User: The target is a bacterial SEC-C motif domain protein, or possibly one domain of it, and the binder is a 92-residue minibinder.

Target: MYWKKELKRGKQFLADKELVKAMRCFESAVDNCPVTSSAGLEKSLFFLGITLKKLGRTDSAMRCWHLGRKIRNEGRSRQMISIHSNRYGMYRNGDSDQVEDEKAFFGLQLERYFKTKKAKRFCSEAERDVILDIIGAYWSELQADGNFHQLSIDEKIRFFRNQPVIFPVADISSLNNDSSGEIIYTDFKKGELQSMDDLCSCGSGMLFSQCCGRIKSSVELDSGKF

Starting binder: MNKGFRLLRRYLDDPDDLSDEEFEELIRFLKALGKFFFRWIRRRGELSEYLASYYDFDSDDVDIDFLLMQYFLFQDGFSDEFLDEFLREFDR

The two are predicted to dock like this:
């Protein structure tokens, strides 16, 4: 089986500290693993995440582990999420609660921005700087108002998503309730407190499992250990 | 090269090449390596809360994938001094 050989080669390259070669092998294993082999796919994502972390690509590593957990909750990807996730399911950097809230806000607004683009990345440094400055200005006003600090994490996510941020290159002239239609994969927290069968609270009209429930969260139900 | 590292290489090359006894010896070797590294960095004041989060050698959940994860994350810290001391203690 080709994907099994790539998974083995990836581990060999990891042992030899050939990080980029290891990454390419694990990416190939993920791409070629049959969807019916959930254990094989989760294991490939687990080691891809380790490789990405060693390369310093921590957001991508978290994305791999969140996807691995979704595919097979009993795998090692769930353990990596438990170790590395903040309250929002993003990579933990020892940040204060305020910095975690800020990162969650930025990430949610970037998700909305990239939804309007074919490429799910910035195409220039100038674009990045303009968009991050816009998001930062809204964050500063939101912080000054201060009316969200007592909200639960799930309520904060919903509150941040409903902010009427306007982007100059995308018509997100949201009418107070613009709740992004399609989800790109992000490292944002997903509230496990909301049922997967409920309509998503973001207002998209989608089931939670198909919308915000696709965003992984590190907030475990065993209160406060992260 | 030490027998434990030869077992690791054989496992990475072909997991089915190891007998059940050889696999258990590999597990013991990787556990010993991780425990020694943990104590080594602790004695030198280099143990962080972050690195401590990867330490778990007594759980029934510890398997080869977990031990490989530890190995891959710690191996950049395996100095020649560390390896010499580890192998002297482990082989004796």
């Amino acid at each position: 089986m080709y994907w099994k050989k790539e998974l083995k080669r990836g581990k060999q390259f990891l042992a030899d500290k050939e990080l980029v070669k290891a990454m390419r092998c694990f990416e190939s294993a993920v791409d070629n693993c049959p969807v019916t082999s959930s254990a094989g796919l989760e294991k490939s994502l687990f080691f891809l995440g380790i490789t990405l972390k060693k390369l310093g690509r921590t957001d991508s590593a978290m994305r791999c582990w969140h996807l691995g957990r979704k595919i097979r909750n009993e795998g090692r990807s769930r353990q990596m999420i438990s170790i590395h996730s903040n309250r929002y399911g993003m990579y933990r950097n020892g940040d204060s609660d305020q910095v975690e809230d800020e990162k969650a806000f930025f990430g949610l607004q970037l998700e909305r921005y990239f939804k309007t683009k074919k490429a799910k990345r910035f195409c220039s440094e100038a674009e990045r700087d303009v968009i991050l400055d816009i998001i930062g200005a809204y964050w500063s006003e939101l912080q000054a108002d201060g009316n969200f600090h007592q909200l639960s994490i799930d309520e904060k996510i919903r509150f941040f998503r409903n902010q009427p941020v306007i982007f100059p290159v995308a018509d997100i002239s949201s009418l107070n309730n613009d709740s992004s239609g399609e989800i790109i994969y992000t490292d944002f927290k997903k509230g496990e407190l909301q049922s997967m069968d409920d309509l998503c609270s973001c207002g998209s009209g989608m089931l939670f499992s198909q919308c915000c429930g696709r965003i992984k969260s590190s907030v475990e139900l065993d209160s406060g250990k992260f | 090269m030490n027998k434990g590292f030869r077992l690791l290489r054989r496992y990475l090359d072909d997991p089915d090449d190891l007998s059940d006894e050889e696999f258990e010896e590999l597990i013991r070797f990787l556990k010993a390596l991780g425990k020694f590294f943990f104590r080594w960095i602790r004695r030198r004041g280099e143990l962080s809360e972050y690195l401590a989060s990867y330490y778990d050698f007594d759980s029934d959940d510890v398997d080869i994938d977990f031990l490989l994860m530890q190995y891959f994350l710690f191996q950049d810290g395996f100095s020649d001094e560390f390896l010499d001391e580890f192998l002297r203690e482990f082989d004796r």

What is the site like?

Reply: It is mostly helical. The target's Phe46, Phe47, Ile50, Met80 and Ile83 offer nonpolar surface, alongside its charged Asp16, Lys17, Lys43, Lys54 and Arg76. Every structure and outcome here is computed, not measured. Each step compares a binder mutation with the reference, the best design so far.

User: Is this binder improved by p.Asp65Tyr?

Reply: It appears not; predicted binding worsens greatly. Asp65, in helix 4, packs against the target's Lys43 and Phe47 and forms a salt bridge with that lysine. Tyrosine is bulky and uncharged, and no reliable binding mode emerges.

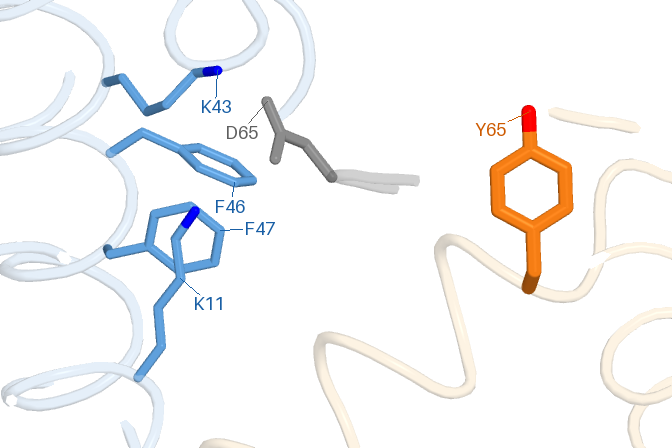
The p.Asp65Tyr variant overlaid on the reference pose near target Lys43 and Phe47, with the old side chain gray, the new orange and target residues blue. Dashes in these pictures mark polar contacts in a single prediction; the description keeps to bonds found in a majority of the models.

User: How is the thermodynamic favourability of binding affected by p.Tyr54Phe?

Reply: It is predicted to go down. In helix 3, phenylalanine still rests on the target's Ile83, but lacking the hydroxyl it loses the hydrogen bond to His84, a plausible cause. The binder's Asp65 also leaves target Phe47.

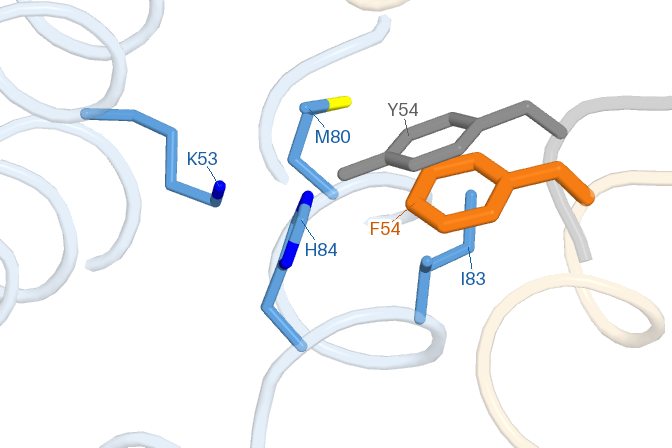
Mutation p.Tyr54Phe near target Ile83 and His84.

User: Consider p.Asp65His. Does it raise, lower, or preserve binding?

Reply: It lowers predicted binding sharply, leaving the docking uncertain. Histidine is polar but cannot replace the negative charge facing the target's Lys43.

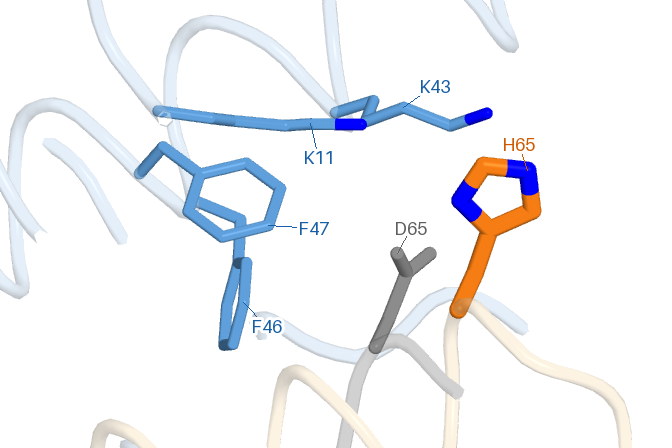
Mutation p.Asp65His near target Lys43 and Phe47.

User: Does p.Asp63Glu improve the binder?

Reply: It appears not; modelled binding weakens. This loop residue keeps its salt bridge to the target's Arg76, but the binder's Leu68 loses contact with target Phe47. The longer side chain may nudge the neighbouring helix.

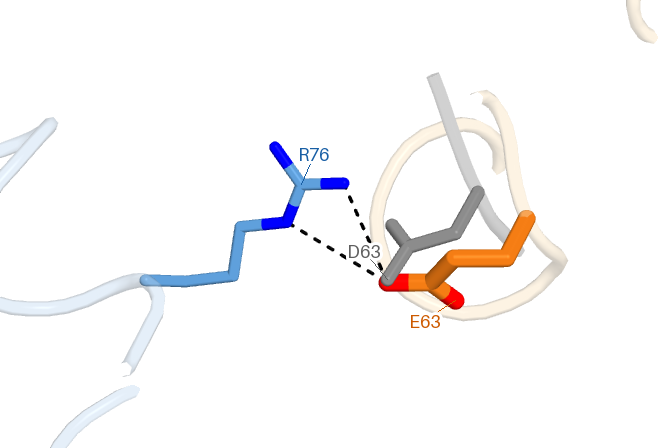
Mutation p.Asp63Glu beside target Arg76.

User: How does p.Arg9Ile affect the favourability of binding?

Reply: It falls steeply in the prediction. Arg9, in helix 1, pairs with the target's Asp16. Isoleucine has neither the reach nor the charge for that, and the binder finds no dependable placement.

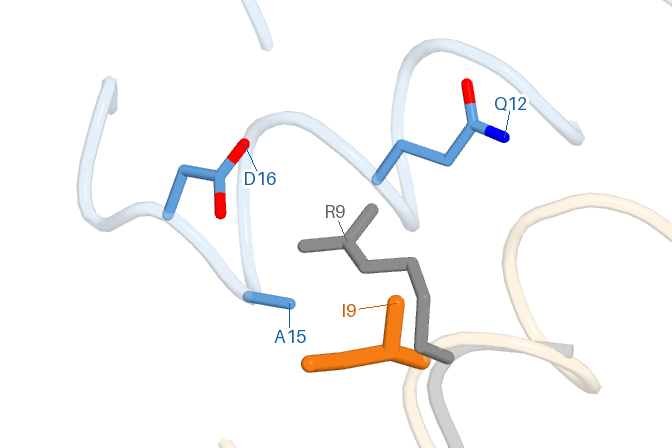
Mutation p.Arg9Ile near target Gln12, Ala15 and Asp16.

User: Consider p.Gln75Ile. Is binding raised, lowered, or preserved?

Reply: Predicted binding is much lower, with no convincing complex. Gln75, in helix 4, lies against the target's Lys17 and hydrogen-bonds to the backbone of Ala15. Isoleucine's side chain cannot make that bond, which may be why.

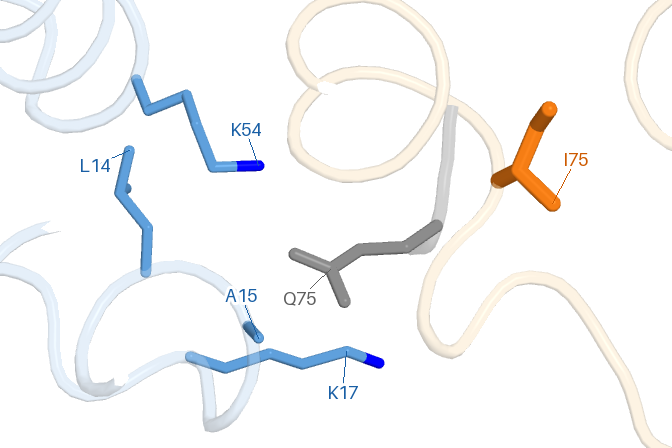
The p.Gln75Ile variant overlaid on the reference pose near target Ala15 and Lys17.

User: Is the binder improved by p.Leu68Thr?

Reply: It appears not; computed binding is far worse. Leu68, in helix 4, covers the target's Phe47. Smaller, more polar threonine probably covers that ring poorly, and the pose becomes uncertain.

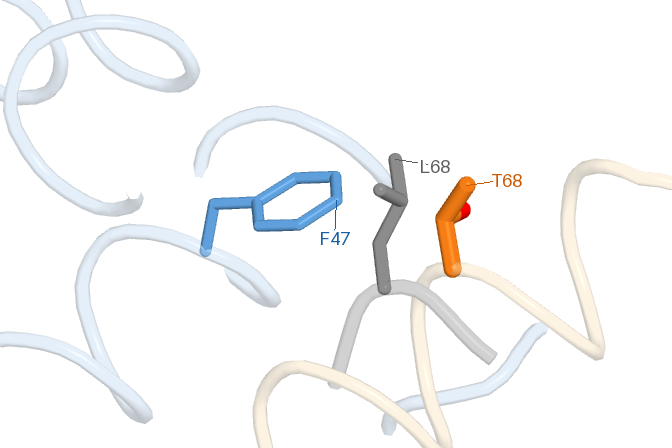
Mutation p.Leu68Thr beside target Phe47.

User: What does p.Val62Ile do to the favourability of binding?

Reply: It is predicted to go up, and this variant becomes the reference. Both residues only graze the target's Arg76, so the contacts do not explain the gain. The extra carbon might steady the binder's loop.

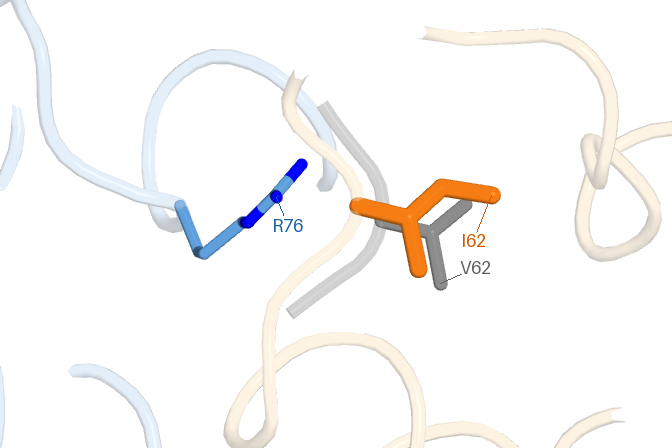
Mutation p.Val62Ile near target Arg76.

User: Consider p.Leu68Ile, now with Ile62 in place. What happens to binding?

Reply: It is expected to drop heavily, with no trustworthy pose. Isoleucine is as nonpolar as leucine but, like threonine, branches next to the backbone. That shape may suit neither the helix nor packing on the target's Phe47.

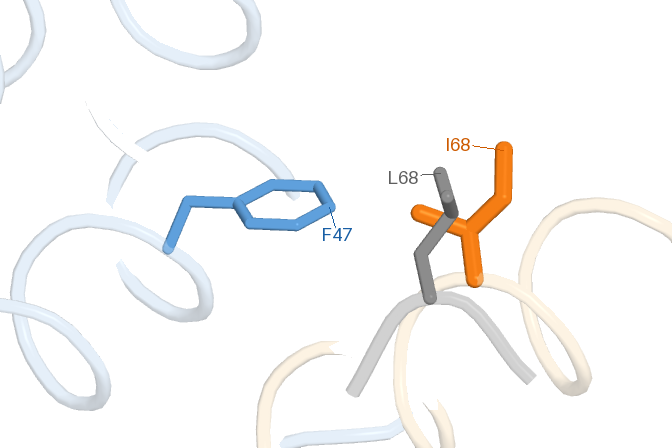
Mutation p.Leu68Ile beside target Phe47.

User: Is this binder improved by p.Ser53Phe?

Reply: It appears not; predicted binding worsens. Serine and phenylalanine both touch the target's Ile83 from helix 3. The ring gains no new partner, though the contacts leave the decline unexplained.

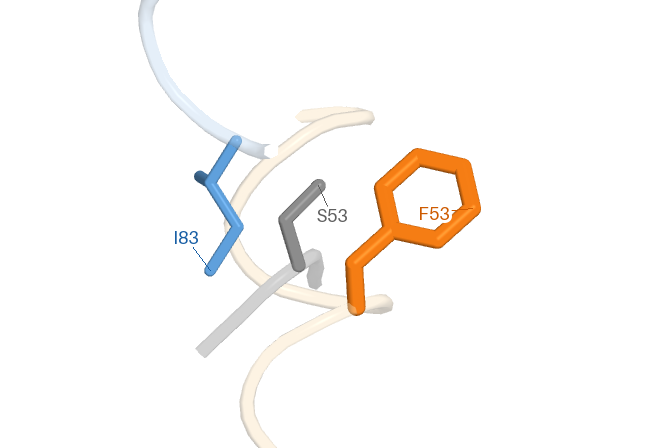
Mutation p.Ser53Phe beside target Ile83.

User: How is the favourability of binding affected by p.Asp76Tyr?

Reply: It goes far down in the model. Asp76, in helix 4, forms salt bridges with the target's Lys17 and Lys54. Neutral tyrosine cannot balance those charges, which likely explains why no clear binding mode remains.

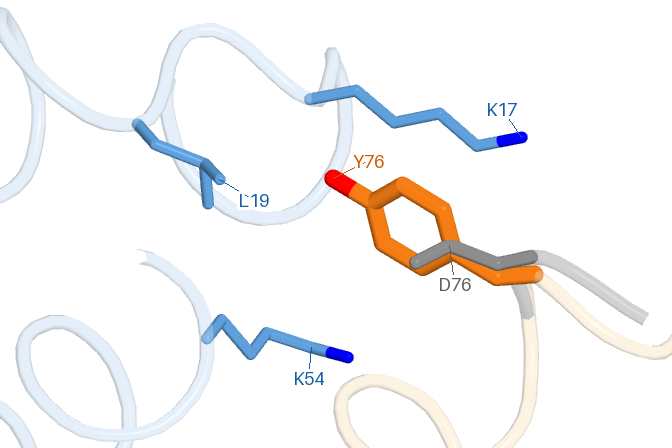
Mutation p.Asp76Tyr near target Lys17 and Lys54.

User: Consider p.Asp13His. Does it raise, lower, or preserve binding?

Reply: It lowers predicted binding substantially. Asp13, in helix 1, hydrogen-bonds to the target's Gln12 and, through its own backbone, to Lys8. Histidine engages Gln12 more closely but loses Lys8. New contacts from binder Leu12 to target Lys11 and binder Tyr50 to target Tyr91 evidently do not compensate.

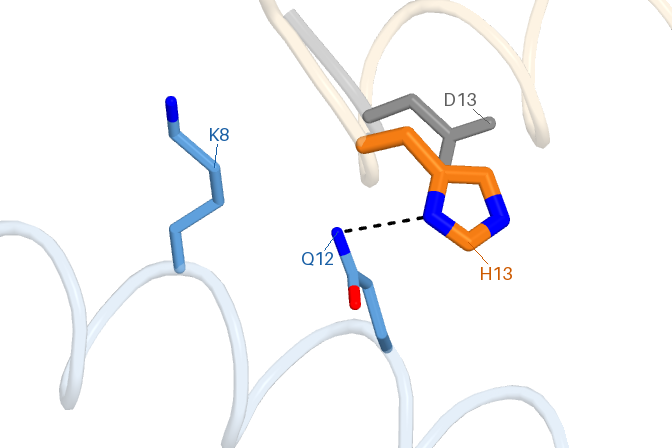
Mutation p.Asp13His near target Lys8 and Gln12.

User: Does p.Leu73Glu make a better binder?

Reply: It appears not; modelled binding is much weaker. In the current reference, Leu73 in helix 4 sits on the target's Ile50. Glutamate instead bonds with the target's Lys53 and His84. The binder shifts, losing hydrogen bonds from its Tyr54 to His84 and its Asp61 to Arg76. New polar contacts seem a poor trade for that nonpolar fit.

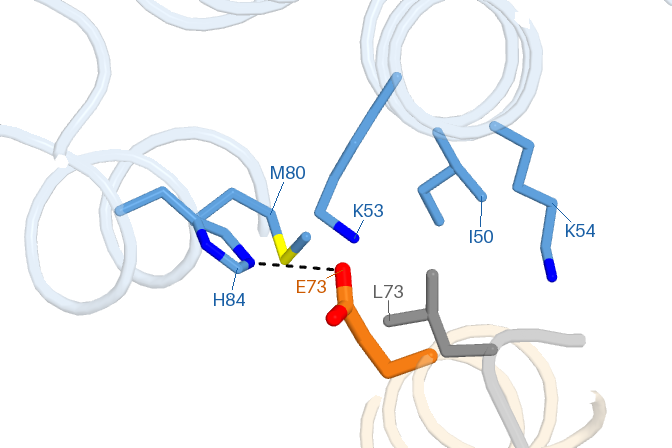
Mutation p.Leu73Glu near target Ile50, Lys53 and His84.

User: How does p.Gln75Ile affect favourability on the Ile62 background?

Reply: Predicted favourability again plunges, and the placement is unreliable. Glutamine still bonds to the target's Ala15 backbone in this reference, so the same polar loss may be responsible.

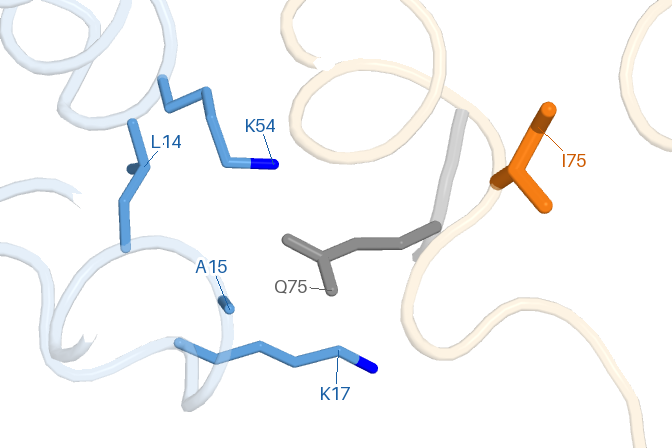
The p.Gln75Ile variant overlaid on the reference pose near target Leu14, Ala15 and Lys17.

User: Consider p.Asp63Phe. Is binding raised, lowered, or preserved?

Reply: It is predicted to be far lower, without a settled pose. Phenylalanine removes the charge paired with the target's Arg76. Glutamate's milder decline suggests that charge matters most here, with length also counting.

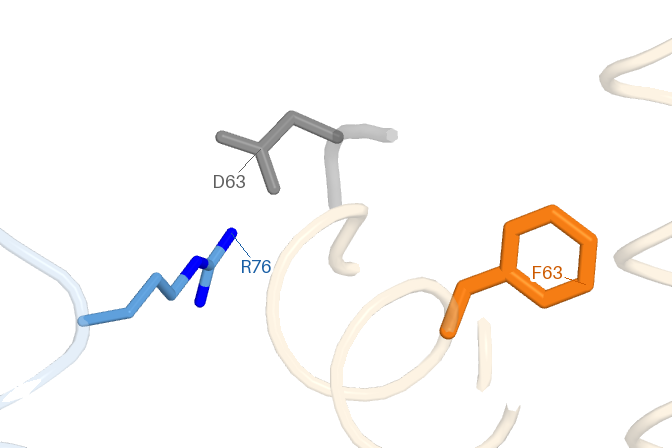
The p.Asp63Phe variant overlaid on the reference pose beside target Arg76.

User: Is the binder improved by p.Asp13Glu?

Reply: It appears not; computed binding worsens greatly. Glutamate keeps the charge and the backbone bond to the target's Lys8 but loses Gln12, while binder Leu73 gains contact with target Lys53. Taken with histidine, this suggests that aspartate's compact shape lets it hold both partners.

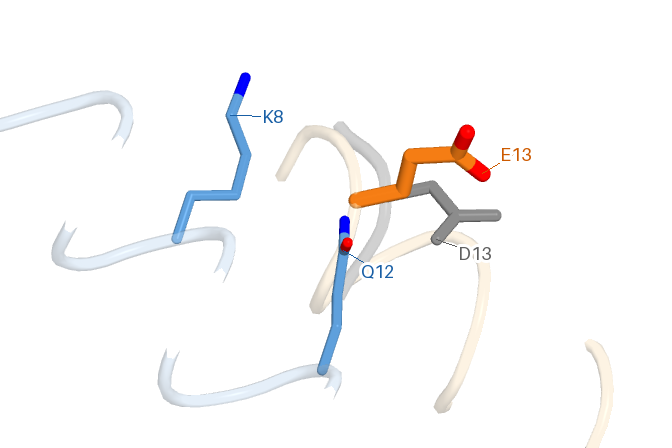
Mutation p.Asp13Glu near target Lys8 and Gln12.

User: How is the thermodynamic favourability of binding affected by p.Asp65Leu?

Reply: It is expected to fall a long way, and no credible complex forms. Leucine might suit the target's Phe47 but, like tyrosine and histidine, offers Lys43 no negative charge.

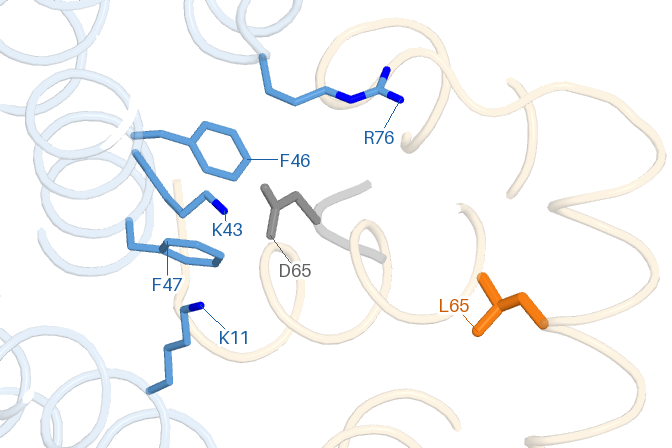
The p.Asp65Leu variant overlaid on the reference pose near target Lys43 and Phe47.

User: Consider p.Gln70Phe. Does it raise, lower, or preserve binding?

Reply: It raises predicted binding, giving a new reference. Neither residue at this helix 4 position touches the target consistently, so the effect is probably indirect, perhaps through the binder's own packing. The binder's Tyr50 gains hydrogen bonds to the target backbone at Ser82 and Ile83, and its Tyr54 trades target His84 for the Ser82 backbone. Binder Gln75 loses its bond to target Ala15.

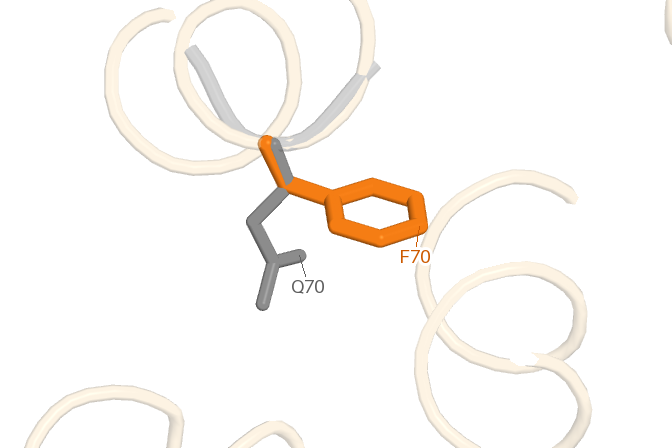
Mutation p.Gln70Phe, with no target residue close enough to draw.

User: Which design is best overall?

Reply: The one carrying p.Val62Ile+p.Gln70Phe. It has a confidently modelled interface and is predicted to bind far better than the start. Its Gln75 now bonds to the target's Leu14 backbone.

Final binder: MNKGFRLLRRYLDDPDDLSDEEFEELIRFLKALGKFFFRWIRRRGELSEYLASYYDFDSDDIDIDFLLMFYFLFQDGFSDEFLDEFLREFDR

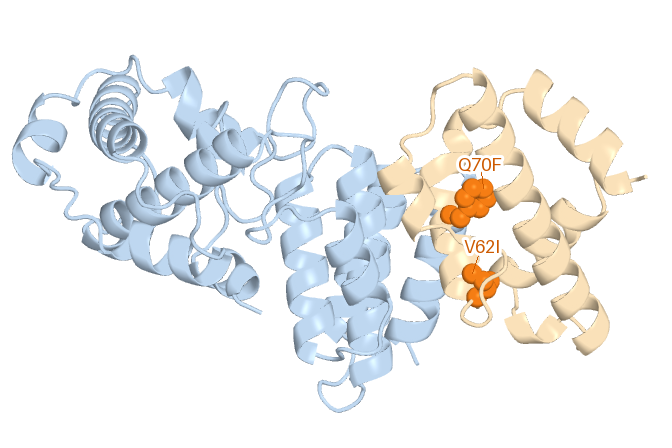
The final complex, with the target pale blue, the binder pale orange and the side chains of Ile62 and Phe70 as orange spheres.

User: What does this target want from a binder?

Reply: The predictions favor a nonpolar helix 4 face bordered by matched charges. The binder's Leu68 covers target Phe47, and its Leu73 covers Ile50. Binder Phe66, Met69 and Phe72 add packing, though they are untested.

Around that face, the predictions favor aspartates at binder positions 63, 65 and 76, facing the target's Arg76, Lys43 and Lys17/Lys54 respectively, and arginine at 9 facing Asp16. Hydrogen bonds come from the binder's Asp13, Tyr50, Tyr54 and Gln75.

They disfavor removing those charges or polar groups, lengthening Asp13 or Asp63, branching near the backbone at 68, charge at 73 and an aromatic ring at 53. The predicted gains come from larger nonpolar side chains at 62 and 70, which have little or no direct target contact.